# Fitting a minibinder to an open strand edge and its neighboring loops

How do you grip a surface made largely of loops and the edge of a strand? The strand offers backbone hydrogen bonds, but only to a partner that lines up with it. Around it, greasy side chains sit among charged and polar groups, so a binder has to cover the first kind without leaving the second stripped of water and unpaired.

Our target is an RNA-binding protein from Comamonadaceae, or possibly one domain of it, and our binder is a 93-residue miniprotein with a short strand and four helices. Every effect on binding here comes from a calculation rather than an experiment, and the structures are computed too.

Here is the target: MNTLSVDASMRAMIGGAFYPTGHTMVMFASEHAAREAARQLAASGHDGEVYLAPPSVVLTEIAPTVHDADQPLPSIGTDAATAREFIQLAHDGQTGLLVQTRNAAQLETLQALLQHTPYTLARRYGQLVIEDL

And here is the starting binder: SRRRYRLGWDLFFRLLYEQAREAGGEEEFLELARKYTRIRRRRLSPREEFEALRDFFLESRELFRRRSGDPEVLRFLEEKIRAAEESIRELEQ

Computed backbone of the complex, before any changes:
Amino acid sequence: MNTLSVDASMRAMIGGAFYPTGHTMVMFASEHAAREAARQLAASGHDGEVYLAPPSVVLTEIAPTVHDADQPLPSIGTDAATAREFIQLAHDGQTGLLVQTRNAAQLETLQALLQHTPYTLARRYGQLVIEDL
Amino acid sequence: SRRRYRLGWDLFFRLLYEQAREAGGEEEFLELARKYTRIRRRRLSPREEFEALRDFFLESRELFRRRSGDPEVLRFLEEKIRAAEESIRELEQ
Repeated sequence: MNTLSVDASMRAMIGGAFYPTGHTMVMFASEHAAREAARQLAASGHDGEVYLAPPSVVLTEIAPTVHDADQPLPSIGTDAATAREFIQLAHDGQTGLLVQTRNAAQLETLQALLQHTPYTLARRYGQLVIEDL
Repeated sequence: SRRRYRLGWDLFFRLLYEQAREAGGEEEFLELARKYTRIRRRRLSPREEFEALRDFFLESRELFRRRSGDPEVLRFLEEKIRAAEESIRELEQ
């Protein structure tokens, strides 16, 4: 299992914001919890990439991609800064796990794990939407 | 509580606004963003929401074709249009 290094495929095509389409980011209270979840995913037959993002990695790899909101745009009450949730949790000492969920089997394996594994939040990145799991 | 969607609307607005400002189309884009913000405040079905996304991206593409023609912005918009059209087709099943 590799440590997260954000590359072009995990960034929006314009503006470079962290947007890892086809992945789910899960935040755990500790690195130990995240590593245990990754082991259980592998044991359950998850065949996609899984990346570990300790607090320092969230703050060095994801935080720089959050763009300045110096914009006179209307807000509709949704916080578009999903990455800011990860950043705040990393400041609180939480560890992320970025799990490939490109197909139904990968998603179902993750969802089954999360039903019985404590986590803080999970966000699945689709082409047009981010789902709360 | 039921699973919630966090639509990427605010992200897409932010990314495209910066590009529109650089292209001299700031006011045009703000009008477009306000239009779709009003539409989104209505109670929309999932299909209607993806239709609104598609229409937003189509109008944005026309704006950027007029103002700059930046190929990366146009490719981004074409990708999002295709994704919205695929989602609409899936919901027709």

At each step we mutate the baseline, the best design so far, and compare the result with it. Residues belong to the binder unless I assign them to the target.

## The strand edge and its surroundings

We begin with Y17V/E79K, and the design ranks far worse. Tyr17, in helix 1, rests against the target's Pro72 and Leu73, while Glu79, in helix 4, only grazes the target's Met13 and Gln127. The mutant has no reliable predicted pose. Valine may be too short to replace the ring, but we cannot separate that from the charge reversal.

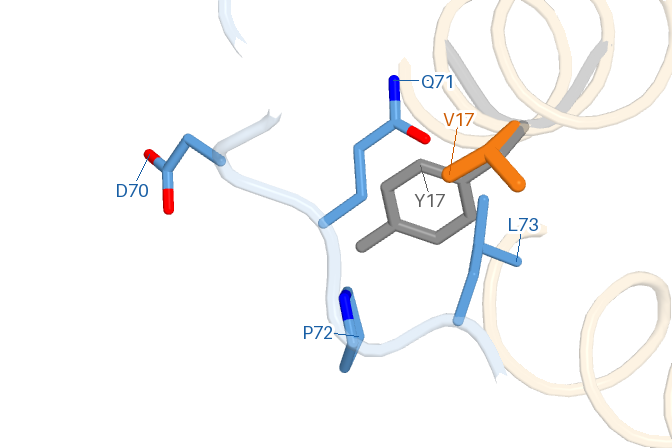
Y17V laid onto the earlier pose near target Pro72 and Leu73, with the old side chain in gray, the new one in orange and target residues in blue. Dashes in these pictures mark polar contacts in a single prediction; only those that persist from model to model count as bonds in the text.

With Y5R, computed binding goes down sharply. Tyr5 lies on the binder's strand, across the target's Val129 and Glu131. You might expect arginine to pair with that glutamate, yet no convincing complex emerges, which suggests the ring's flat surface matters more.

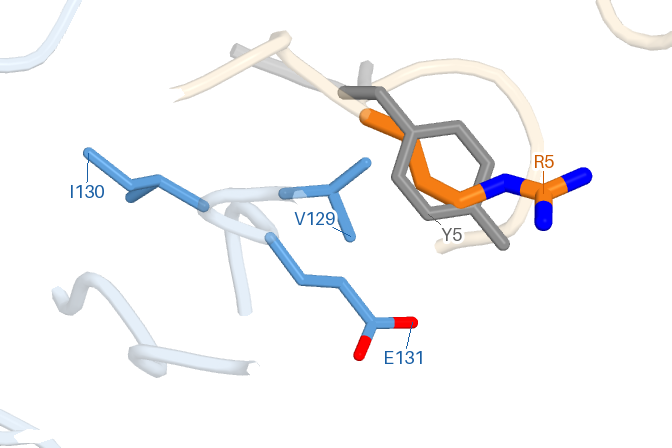
Y5R beside target Val129, Ile130 and Glu131.

Next door, R4Y scores far below the baseline. Arg4 makes a main-chain hydrogen bond with the target's Asp132, and the mutant cannot be placed with confidence. Tyrosine has the same backbone, so that contact alone doesn't explain the loss.

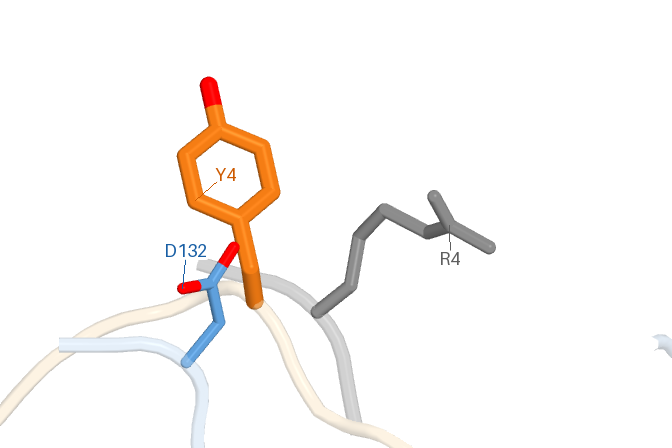
R4Y next to target Asp132.

Further along the strand, R6V ranks better and becomes the baseline. Arg6 forms salt bridges with the target's Glu85 and Asp132, but also sits near the target's positive Arg123. Valine gives up the bridges and keeps the backbone hydrogen bond to target Ile130. Relief from repulsion, along with valine's preference for strands, plausibly outweighs the cost. Elsewhere, Phe13 picks up target Leu73 and Leu7 lets go of target Val129.

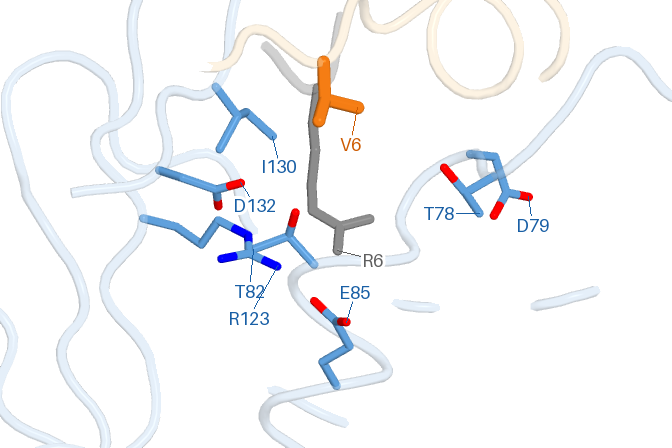
R6V among target Glu85, Arg123, Ile130 and Asp132.

Now take G8L/L32I/E72V, which is expected to be a much stronger binder. Gly8, between the strand and helix 1, hardly meets the target's Leu128. Leucine there makes a backbone hydrogen bond to that residue and nestles among the target's Tyr19, Leu128, Val129 and Ile130. Val72, in helix 4, settles on target Met13, which the glutamate only brushed, while position 32 has no lasting contact either way. Filling the hydrophobic space at position 8 is the tempting explanation, though no variant isolates it. We carry all three forward.

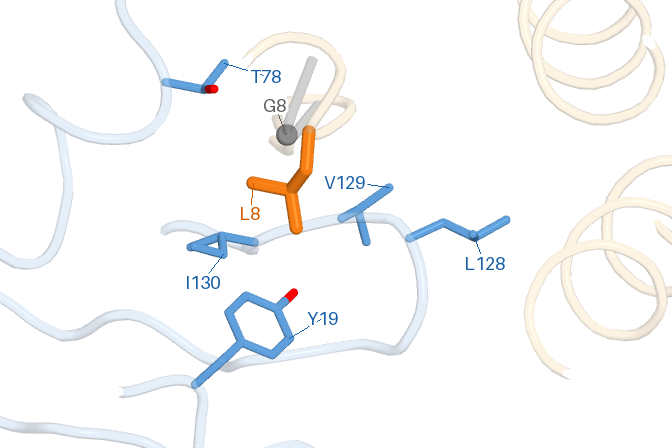
G8L with target Tyr19, Leu128, Val129 and Ile130.

## Helix 1 and the loops it faces

For L7Y/E18R, the modelled interaction gets weaker. Tyrosine covers target Val129 just as Leu7 does. Glu18 skims the target's His67, whereas arginine skims its Ile14 and Gln71 through Leu73. The whole pose shifts, Trp9 leaves target Ile76, and Asp10 trades its bonds to the backbone of target Ile76 and Gly77 for one to target Thr78, perhaps a poor exchange.

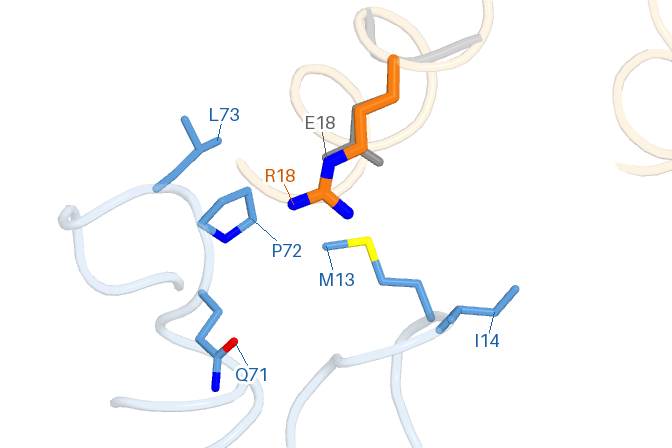
E18R near target Ile14, Gln71, Pro72 and Leu73, with the old binder laid onto the new pose.

The pair F13Q/L15E scores below the baseline. Phe13 leans on the target's Leu73, which glutamine scarcely reaches. Glu15 still meets target Ile14 and adds target Gly15, but it puts a charge where leucine offered a nonpolar surface. Either mutation could erode the greasy face of helix 1.

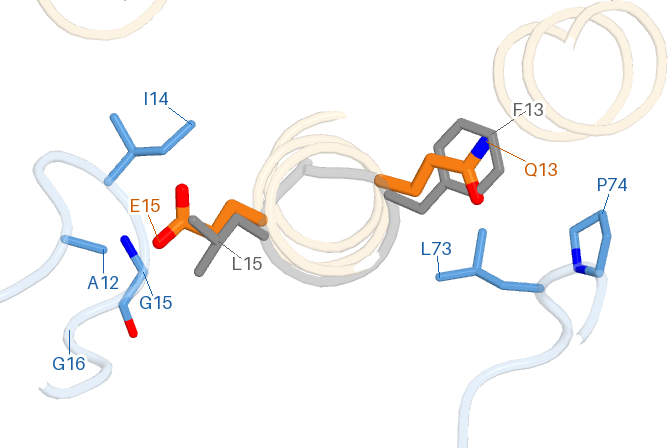
F13Q and L15E with target Ile14, Gly15, Leu73 and Pro74.

Y17M/K80Q ranks far worse. In the baseline, Tyr17 lies against the target's Gln71 and Pro72. Lys80 reaches from helix 4 to hydrogen-bond with both the backbone and side chain of target Gln127, resting on target Leu128 as well. Two contact points change at once and no dependable pose remains, so we cannot divide the blame.

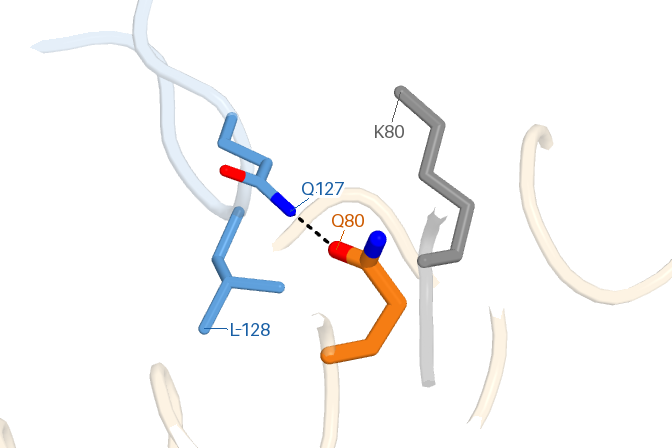
K80Q beside target Gln127 and Leu128.

With D10P/L11R, computed binding goes down. Arg11 keeps leucine's contact with target Tyr19 and even adds a salt bridge to target Asp79. But proline can only rest against the loop where Asp10 hydrogen-bonds to the target's Ser75, Ile76 and Gly77. The new charge pair apparently does not make up for what is lost.

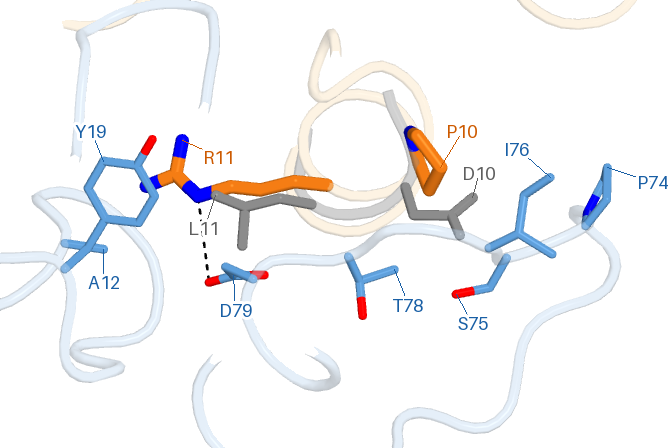
D10P and L11R with target Tyr19, Ser75, Ile76 and Asp79.

## The amino terminus and helix 4

Our next step, R4H/F76W/A84L, is expected to be a much weaker binder. In this baseline, Arg4 holds target Asp132 by a salt bridge as well as through the backbone. Phe76 covers the target's Met13 and Ile14, and Ala84 just reaches its Leu128. Lost charge or crowding on helix 4 could be responsible, but the mutant's placement is too uncertain to tell.

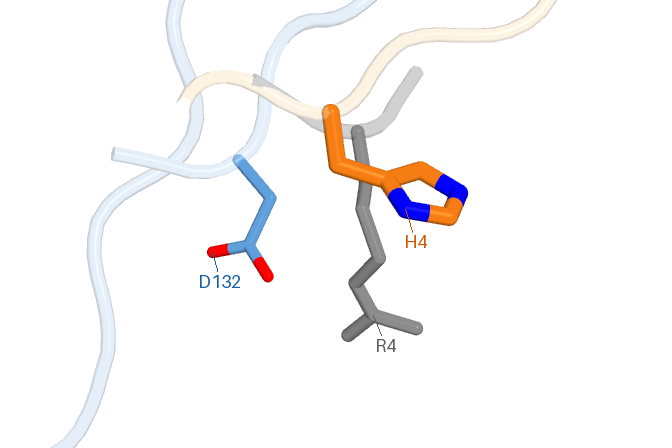
R4H next to target Asp132.

Under R4M/E79S/K80R, the modelled interaction gets far weaker. Glu79 is marginal to the interface, but methionine cannot form Arg4's salt bridge, and arginine may not reproduce Lys80's bonds to target Gln127. There is no trustworthy pose to inspect. Notice that each replacement of Arg4 has removed its charge, a possible common cause.

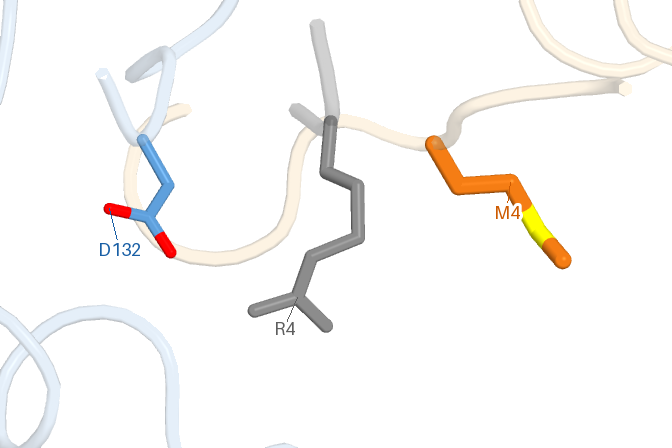
R4M near target Asp132, with the variant laid onto the earlier pose.

R2S leaves computed binding about the same. Neither arginine nor serine makes a persistent target contact from this terminal loop, so there is little to gain or lose. We keep Arg2.

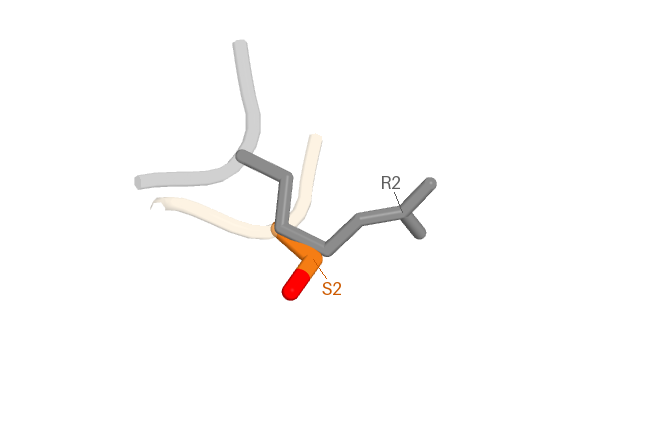
R2S, with no target residue close enough to be drawn.

## Helices 1 and 2 and the neighboring strand

D10N ranks worse. Asparagine is nearly the size of aspartate and still touches target Ser75, but the hydrogen bonds to that serine and to the backbone of target Ile76 and Gly77 disappear. As in the proline variant, Trp9 and Arg40 lose target Ile76, and Leu16 loses target Ile14. A carboxylate is a good acceptor for backbone NH groups, so I infer that Asp10 holds this loop in place for its neighbors.

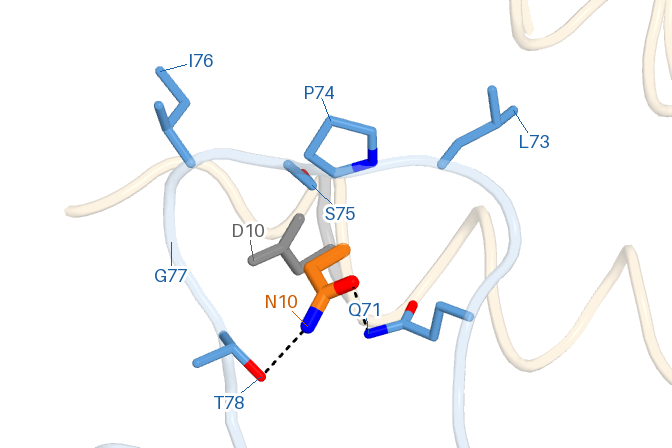
D10N against target Ser75, Ile76, Gly77 and Thr78.

Then comes R14F/E22K, which scores far below the baseline. Arg14 has only glancing contacts, including the target's acidic Asp79, whereas phenylalanine settles on the target's Gln71 and Leu73. Position 22 stays out of contact. Despite the new packing, Trp9 loses target Ile76 and Asp10 loses its bonds to the backbone of target Ile76 and Gly77, which may be the greater cost.

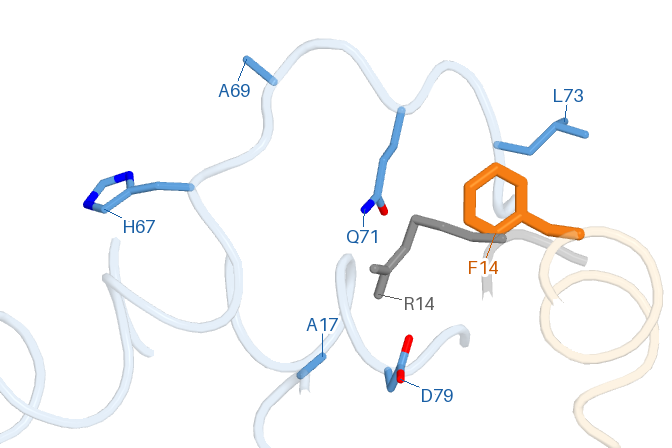
R14F among target His67, Gln71, Leu73 and Asp79.

With L11F/T37A, computed binding goes up, and both mutations join the baseline. Leu11 contacts the target's Tyr19, and the broader phenylalanine extends that contact to its Ala17 and Ala81. In helix 2, alanine keeps threonine's contact with target Pro74 and adds target Ile76, while Arg34 now reaches that proline too. A larger residue may fill a hollow as a smaller one lets the helix approach, though their shares are unknown.

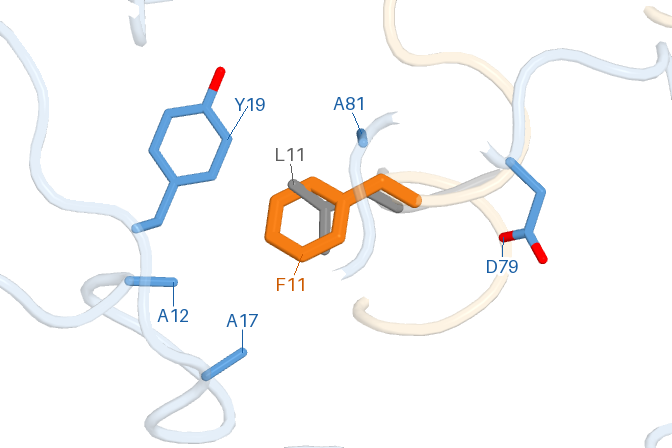
L11F with target Ala17, Tyr19 and Ala81.

Y17K/E26R/R75W is expected to be a far weaker binder. Tyr17 spans the target's Gln71, Pro72 and Leu73, while Glu26 and Arg75 merely brush target Pro72 and Met13, respectively. The calculation finds no secure arrangement for the mutant. That has accompanied each replacement of Tyr17, which points to the ring, although other mutations always came along.

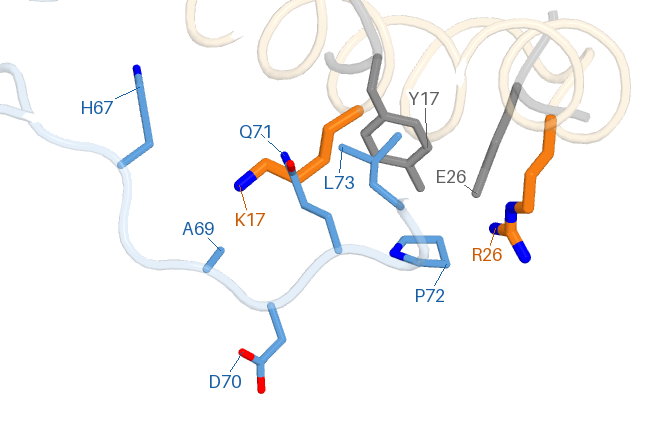
Y17K and E26R laid onto the earlier pose near target Gln71, Pro72 and Leu73.

For Y5K/E26W/A33Y, the modelled interaction gets weaker. Lys5 gains a salt bridge with target Glu131 but surrenders tyrosine's contact with target Val129. Neither new ring on helix 2 finds a steady partner, so Ala33's contact with target Pro74 is lost. Trp9 and Asp10 also lose contacts with the nearby target loop. Once more, a charge pair seems not to repay lost packing.

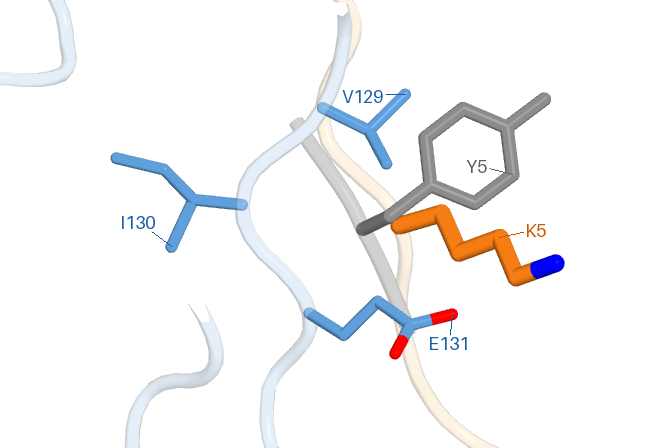
Y5K beside target Val129, Ile130 and Glu131.

Y5W/F12W/A84I ranks worse. Locally, the larger side chains look fine: Trp5 keeps the tyrosine's partners, Trp12 adds target Tyr19 to its contact with target Leu128, and Ile84 meets that leucine more fully than alanine does. However, Leu8 loses its backbone bond to target Leu128, and Phe50 and Leu53 in helix 3 lose target Val129 and Leu128. The extra bulk may wedge the surfaces apart.

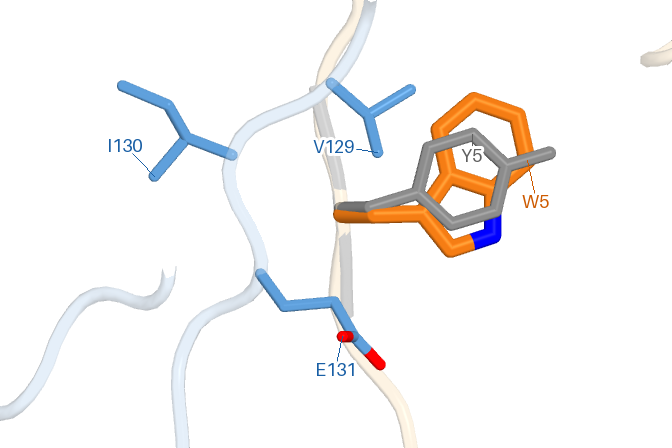
Y5W beside target Val129, Ile130 and Glu131.

With R40F, computed binding goes down steeply. Arg40, in helix 2, lies against the target's Ile76, and phenylalanine makes no stable target contact. Trp9 also loses target Ile76 and Thr78, and Leu7 loses target Val129. Arginine's long, flexible chain probably reaches where a rigid ring cannot.

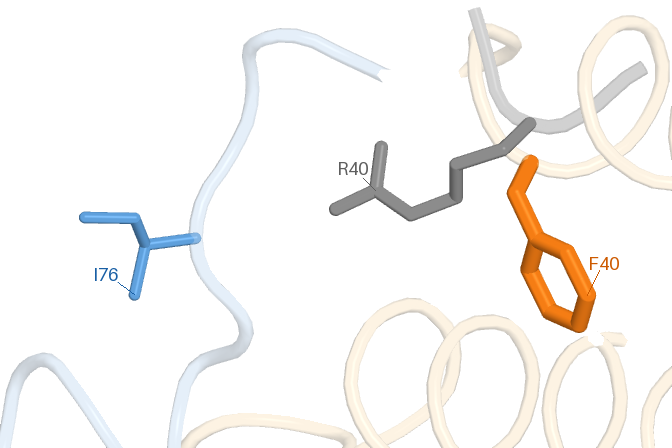
R40F near target Ile76.

## What this surface asks of a binder

The best design overall carries R6V/G8L/L11F/L32I/T37A/E72V. It ranks far better than the start, and its interface is predicted with confidence.

Here is its sequence: SRRRYVLLWDFFFRLLYEQAREAGGEEEFLEIARKYARIRRRRLSPREEFEALRDFFLESRELFRRRSGDPVVLRFLEEKIRAAEESIRELEQ

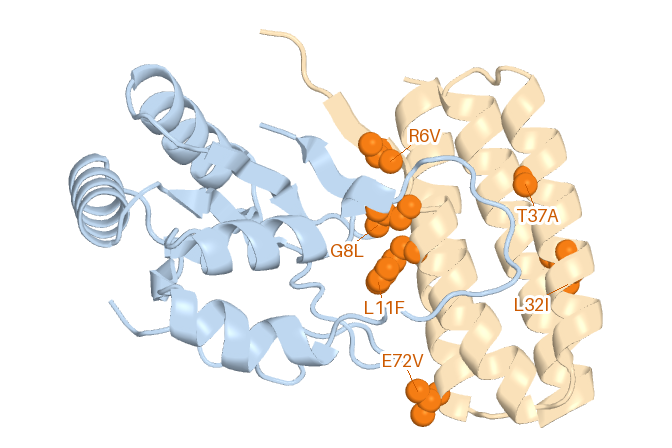
The whole final complex, with the target in pale blue, the binder in pale orange and side chains that differ from the start as orange spheres.

The predictions favor a binder whose backbone pairs, at positions 4, 6 and 8, with the target's Asp132, Ile130 and Leu128. Along that stretch they prefer arginine at 4, tyrosine at 5 and a compact valine at 6. Hydrophobic Leu8 and Phe11 around target Tyr19, a small Ala37 by target Pro74, and Val72 on target Met13 also belong to the favored design, though each arrives with other mutations.

Against the target's loop from Gln71 to Thr78, the models favor a carboxylate at 10 and a long, flexible arginine at 40. With less certainty, they favor rings at 13 and 17, nonpolar residues over target Ile14, and lysine at 80 to bond with target Gln127.

They disfavor trading packing or hydrogen bonds for a salt bridge, putting polar groups on the greasy face of helix 1, and adding bulk that disturbs the strand pairing or Asp10's hold on the loop.